Scientist: This site on a bacterial acyl-CoA thioesterase mixes strand backbone, greasy and aromatic side chains, and scattered charges. How can one small binder satisfy them all?

The target sequence is MTAELRVTRKGWPVLLQTRVRYAEIDSMAFAYYGHAAAWFEMARTERIRQLGISYADIENQHGLWLPVLELQVKYHLPARYDDLLGLAARIRCEGSRVLRISYQVQRDDEVLYTGQTVHCFLDAASQRPACIPDWFRERLEAHPD

The starting minibinder is GETIAEKAKKALKKTVKKQKKKAKKGEKVRTLTLRFPGVDSGEKITKEDVRFMRRIPHEATREANKILQ

Backbone model:
Amino acid sequence: MTAELRVTRKGWPVLLQTRVRYAEIDSMAFAYYGHAAAWFEMARTERIRQLGISYADIENQHGLWLPVLELQVKYHLPARYDDLLGLAARIRCEGSRVLRISYQVQRDDEVLYTGQTVHCFLDAASQRPACIPDWFRERLEAHPD
Amino acid sequence: GETIAEKAKKALKKTVKKQKKKAKKGEKVRTLTLRFPGVDSGEKITKEDVRFMRRIPHEATREANKILQ
């Protein structure tokens, strides 16, 4: 039996599902808010993998880094131990330099976290910001979401 | 000159302090925003800066979690 990936409440494909594990719970009393950035990273990484590349490929084969320049998290409902979370992300180019990535994390049909990260590419050799590579744009266009 | 890592640490401390102030006023803290100033200024960005920039978003959400308790 194949587990069926769901769409989010806004109709975004769920990229992966993950269980909230005990090691991810640092609070003694309540719902766990503290891993939103990690869940966003998991969704972002999986979305990039859908383009046929990995962060490791970007770094090792293209000499580019893709750090987070901005993080925004909206907390709607807390995650709890053993929740099964659906993770989603969409990547948009803003002009020639900026990637804006939007996220949704949900449990069943309940949205727990939404947010965004902003990125630019950094050329590892020059140590300076770079434009979005044409090959990256082309991969995004070939794999719409 | 102040490094991007030092700027990022300051930005995190300001964000945490702001969220704590809202919580003391009884406001629900529902949004966390963190920006790393200076990256778009053309400064060289070291590998250590990038490693730090990759870590700090995780630290920020953990700190926000403590406030939301």

Colleague: The starting binder pairs a strand with the target's strand from Leu69 to Tyr75, runs a loop past the target's Gln127, and lays its second helix across the neighbouring surface. All structures and binding outcomes here are computed, not measured.

Scientist: The first trial changes the binder's aspartate 40 to glutamate in the loop, and proline 57 to valine, asparagine 65 to histidine and leucine 68 to isoleucine in the helix. What happens?

Colleague: The modelled interface improves, making this the running best. Val57 adds the target's Leu71 to its contact with Val68. His65 hydrogen-bonds to the target's backbone at Ala31 and Tyr33 and newly meets Tyr32. Ile68 stays against the target's Tyr33 and Tyr75, while Glu40 finds no lasting partner. Valine generally suits helices better than proline, but no single replacement can take the credit.

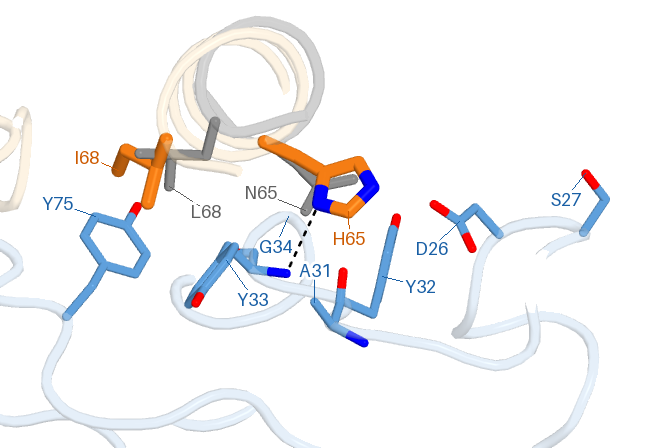
Asparagine 65 to histidine and leucine 68 to isoleucine near the target's Tyr32, Tyr33 and Tyr75, with old side chains gray, new ones orange and target residues blue. Throughout, dashed lines are the polar contacts of just the one model drawn; only those that persist from model to model count as bonds in the text.

Scientist: What about arginine 30 to glutamate and glutamate 43 to tryptophan, both in binder loops?

Colleague: Predicted affinity decreases. Glu30 keeps the backbone pairing with the target's Tyr75 but loses arginine's hydrogen bond to the His76 backbone, possibly because a carboxylate cannot donate one. Trp43, like glutamate, only grazes the target.

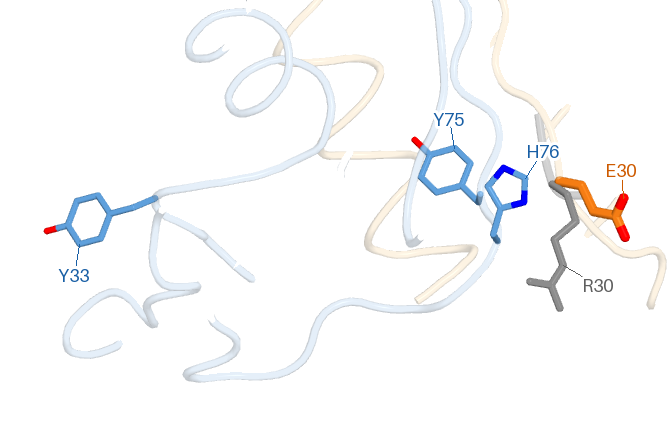
Arginine 30 to glutamate beside the target's Tyr75 and His76.

Scientist: And arginine 30 to lysine, with valine 57 to glutamine, histidine 58 to tyrosine and histidine 65 to tyrosine in the helix?

Colleague: That design is predicted to bind worse. Lys30 also loses the bond to the target's His76. Gln57 and Tyr58 keep their predecessors' partners, but Tyr65 gives up all of histidine's steady contacts, perhaps because it is too bulky.

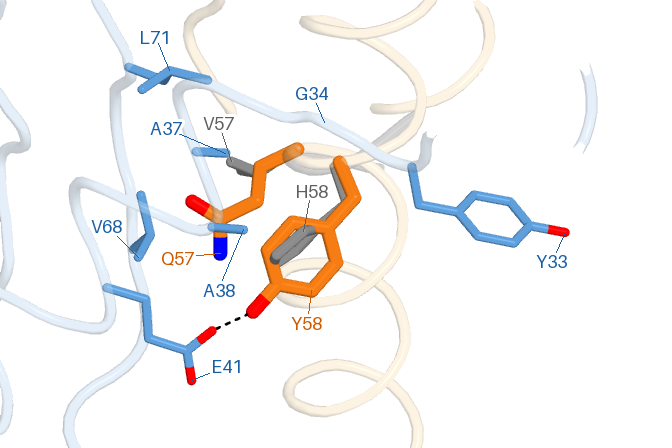
Histidine 58 to tyrosine and valine 57 to glutamine near the target's Ala37, Glu41 and Val68.

Scientist: How do leucine 34 to phenylalanine in the strand and isoleucine 45 to valine in the loop fare?

Colleague: They give a predicted loss. Phe34 still pairs with the target's Leu71, and Val45 keeps Leu122 and Gln127. The binder's Arg54 trades the target's Glu41 for Glu59, but the cause is unclear.

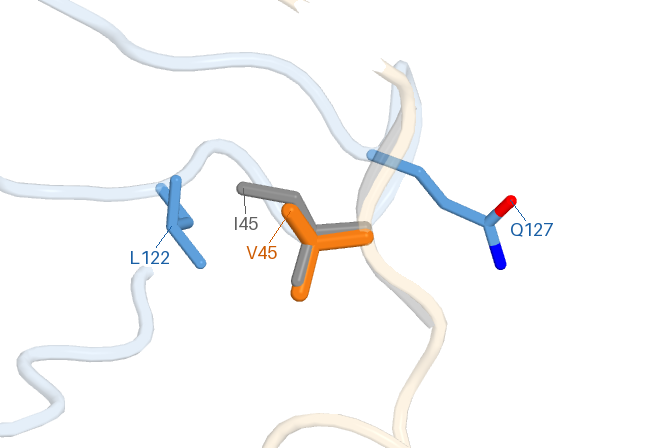
Isoleucine 45 to valine beside the target's Leu122 and Gln127.

Scientist: Take leucine 32 to phenylalanine and arginine 35 to methionine in the strand, glutamate 43 to aspartate in the loop, and valine 50 to threonine in the helix.

Colleague: The modelled interface deteriorates. Phe32 keeps its backbone bond to the target's Val73 but loses the side-chain packing, and uncharged Met35 cannot retain the salt bridge with Glu70. Either could matter. Asp43 remains peripheral, and Thr50 still touches the target's Pro67.

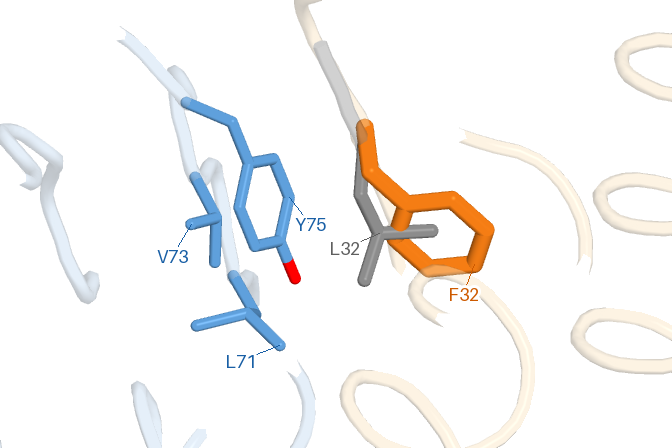
Leucine 32 to phenylalanine near the target's Leu71, Val73 and Tyr75.

Scientist: In the loop, what of valine 39 to serine and lysine 44 to histidine?

Colleague: Predicted affinity decreases sharply. Small, polar Ser39 loses valine's hydrophobic contact with the target's Leu69. His44 gains a hydrogen bond to the target's Ser126 backbone but no longer lies against Arg128. Lost packing may outweigh the new bond.

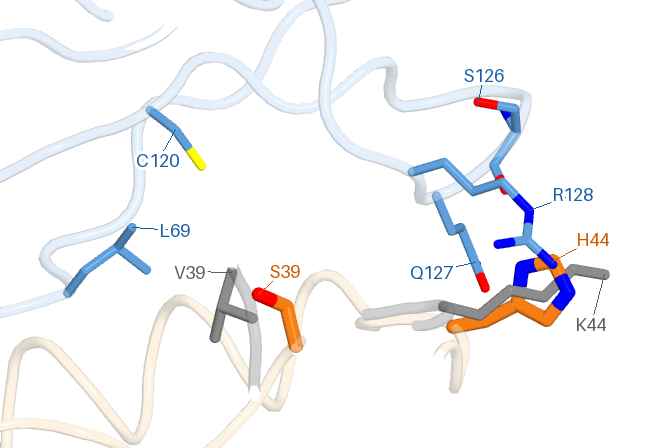
Lysine 44 to histidine and valine 39 to serine near the target's Leu69, Ser126 and Arg128.

Scientist: And valine 39 to isoleucine, with glutamine 69 to asparagine at the binder's end?

Colleague: This pair is predicted to be advantageous and becomes the running best. Ile39 still rests on the target's Leu69, while Asn69 lets go of Tyr33. Isoleucine's extra carbon may fill the greasy patch better, though the two replacements aren't separated.

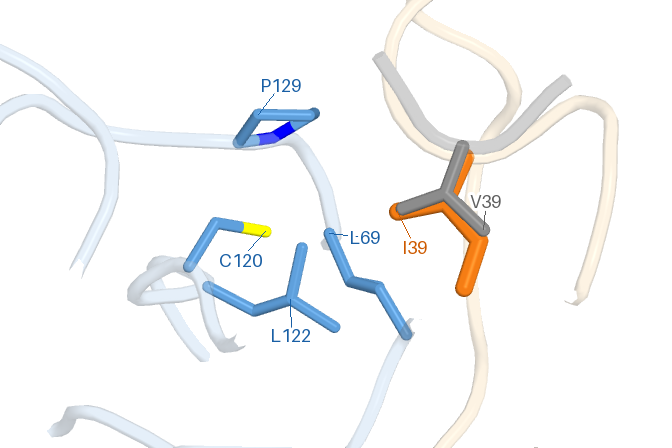
Valine 39 to isoleucine near the target's Leu69, Leu122 and Pro129.

Scientist: What does threonine 46 to aspartate do, just before the helix?

Colleague: It is predicted to be damaging. Both residues merely brush the target's Trp65 and Gln127, but the binder's Lys47 loses its salt bridge with the target's Glu59, and Arg54 shifts there from Glu41. The added negative charge may disturb these pairings.

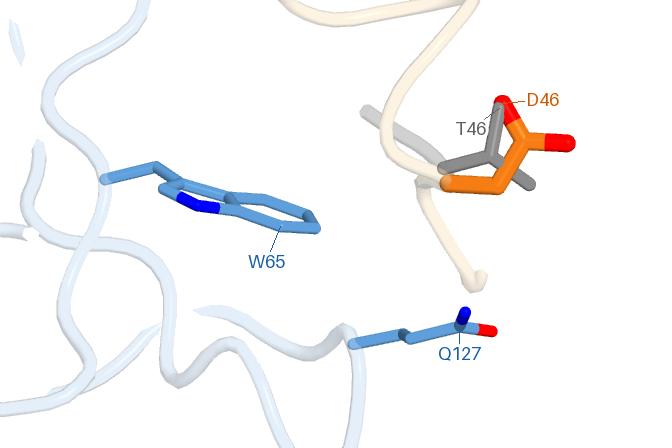
Threonine 46 to aspartate near the target's Trp65 and Gln127.

Scientist: Now leucine 34 to proline and arginine 35 to glutamine, both in the strand?

Colleague: The predicted loss is large. Proline has no backbone NH, and the pairing with the target's Leu71 disappears, along with those at Val73 and Tyr75. Gln35 also loses the salt bridge with the target's Glu70. The strand appears to come unzipped.

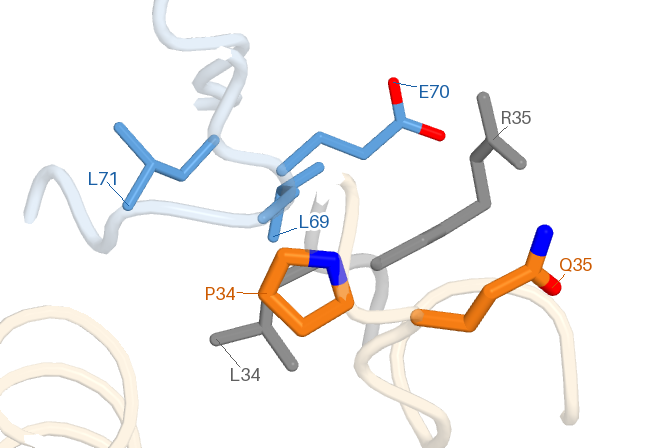
Leucine 34 to proline and arginine 35 to glutamine opposite the target's Leu69, Glu70 and Leu71.

Scientist: How about lysine 44 to phenylalanine in the loop and methionine 53 to glutamine in the helix?

Colleague: The design is predicted to bind much worse. Lysine lies along the target's Gln127 and Arg128, whereas Phe44 hardly reaches Gln127, and the binder's Ile45 loses its backbone bond there. Gln53 gains a hydrogen bond to the target's Val68 backbone, which apparently doesn't compensate.

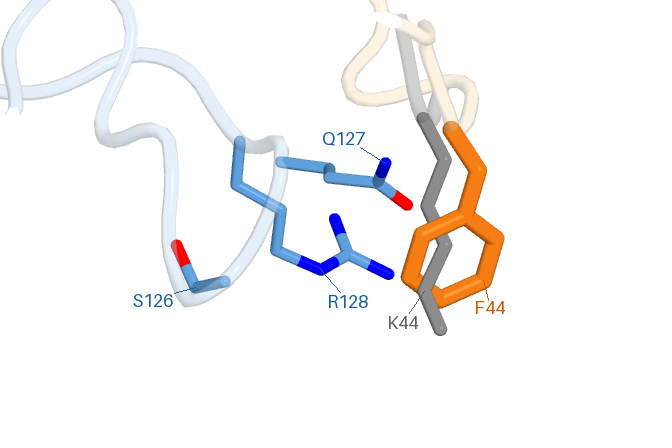
Lysine 44 to phenylalanine near the target's Gln127 and Arg128.

Scientist: And leucine 32 to valine alone, in the strand?

Colleague: Predicted affinity decreases. Val32 keeps the backbone bond to the target's Val73 and even adds contact with Tyr75, so the contacts don't explain it.

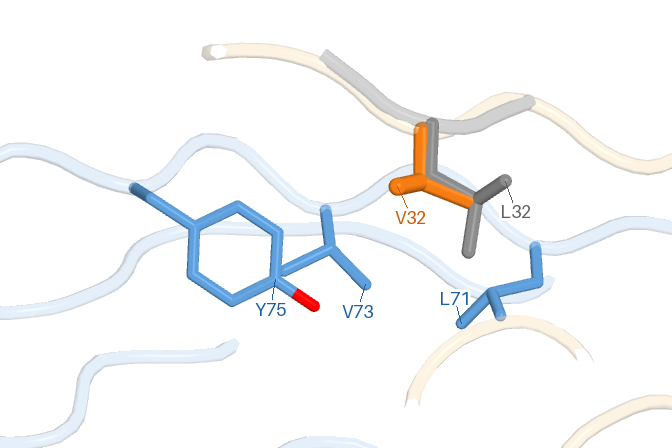
Leucine 32 to valine near the target's Val73 and Tyr75.

Scientist: What about leucine 32 to arginine, with arginine 62 to tyrosine in the helix?

Colleague: The modelled interface deteriorates markedly, with little change in contacts. Arg32 still pairs with the target's Val73, and Tyr62, like arginine, only skims Gly34. A charge among the target's hydrophobic strand residues may be costly, but either replacement could be responsible.

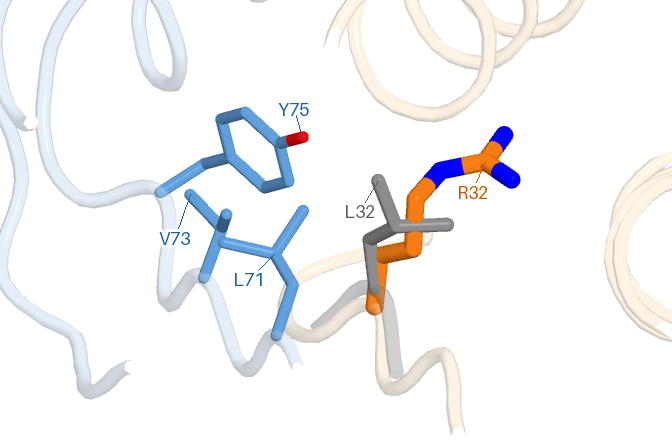
Leucine 32 to arginine near the target's Leu71, Val73 and Tyr75.

Scientist: And arginine 62 to leucine by itself?

Colleague: That is predicted to be highly damaging, although Leu62 sits more closely against the target's Gly34. The contacts offer no explanation. Arginine may support the binder's own helix or supply useful charge.

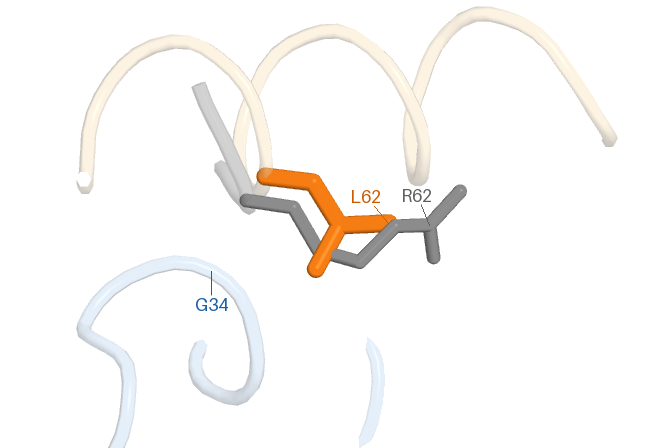
Arginine 62 to leucine beside the target's Gly34.

Scientist: Consider isoleucine 45 to serine in the loop, with lysine 47 to leucine, histidine 65 to isoleucine and isoleucine 68 to leucine in the helix.

Colleague: Together they bring a large predicted loss. Ser45 loses the target's Leu122, Leu47 cannot form the salt bridge with Glu59, and Leu68 loses Tyr75. Ile65 gains the target's Ala29 and Phe30, but the losses plausibly weigh more.

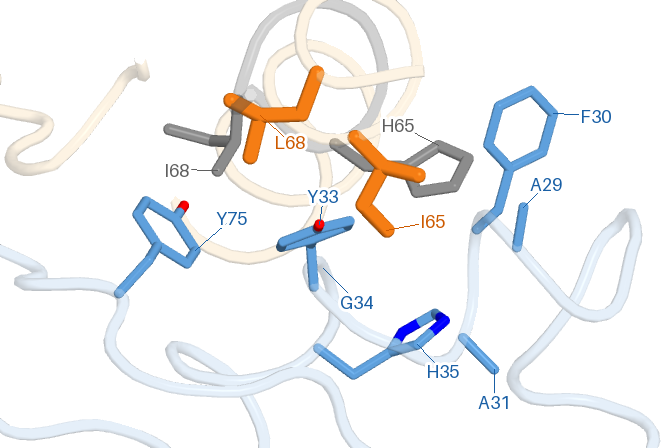
Histidine 65 to isoleucine and isoleucine 68 to leucine near the target's Phe30, Tyr33 and Tyr75.

Scientist: What does isoleucine 45 to threonine do alone?

Colleague: Predicted affinity increases, and this becomes the running best. Thr45 keeps both the packing on the target's Leu122 and the backbone pairing with Gln127. The binder's Ile39 now reaches the target's Pro67, and Leu32 settles against Leu71 and Val73. Threonine's branched but more polar side chain may suit this loop, although the local contacts don't show why.

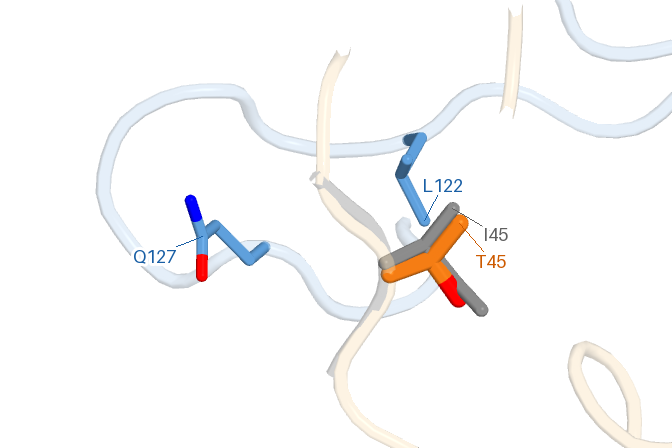
Isoleucine 45 to threonine beside the target's Leu122 and Gln127.

Scientist: And lysine 44 to arginine in the loop, with arginine 54 to histidine in the helix?

Colleague: That design is predicted to bind worse. The binder's Arg44 stops packing against the target's Arg128 yet stays near its positive charge. Shorter, mostly neutral His54 loses the salt bridge with the target's Glu41. Both changes could contribute.

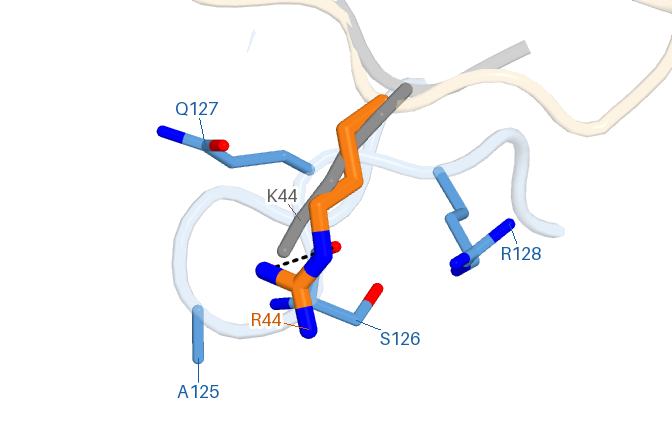
Lysine 44 to arginine near the target's Gln127 and Arg128.

Scientist: Which design comes out best overall?

Colleague: The one carrying Ile39, Glu40, Thr45, Val57, His65, Ile68 and Asn69. It is predicted to bind far better than the start, and its modelled interface is confident.

Its sequence is GETIAEKAKKALKKTVKKQKKKAKKGEKVRTLTLRFPGIESGEKTTKEDVRFMRRIVHEATREAHKIIN

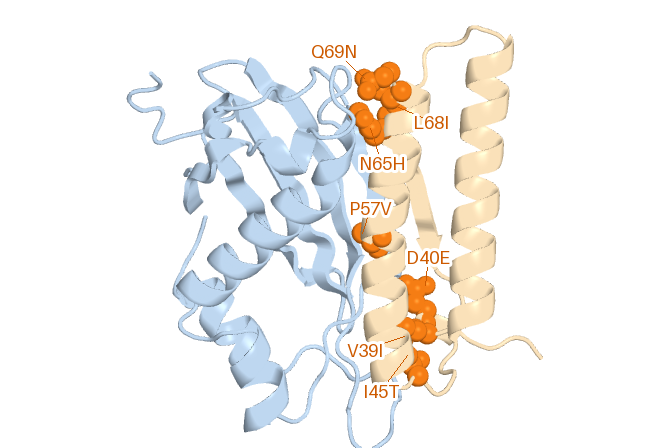
The whole final complex, with the target pale blue, the binder pale orange and side chains that differ from the start as orange spheres.

Scientist: So what does this target want from a binder?

Colleague: The predictions favor unbroken backbone pairing from the binder's Arg30, Leu32, Leu34 and Phe36 to the target's Tyr75, Val73, Leu71 and Leu69. In the loop, they favor hydrophobic Ile39 against the target's Leu69, flexible Lys44 along Gln127 and Arg128, and Thr45 against Leu122.

In the helix, they favor positive Lys47 and Arg54 opposite the target's Glu59 and Glu41, with His58 hydrogen-bonding to Glu41. Hydrophobic Val57 covers the target's Val68 and Leu71, while His65 and Ile68 meet its cluster of tyrosines. Arg62 is worth keeping despite its sparse contact.

They disfavor valine at binder position 32, aspartate at 46 and leucine at 62, each tried alone. Proline in the strand, serine at 39 or 45 and rings at 44 also look unfavorable, though that evidence comes only from combined replacements.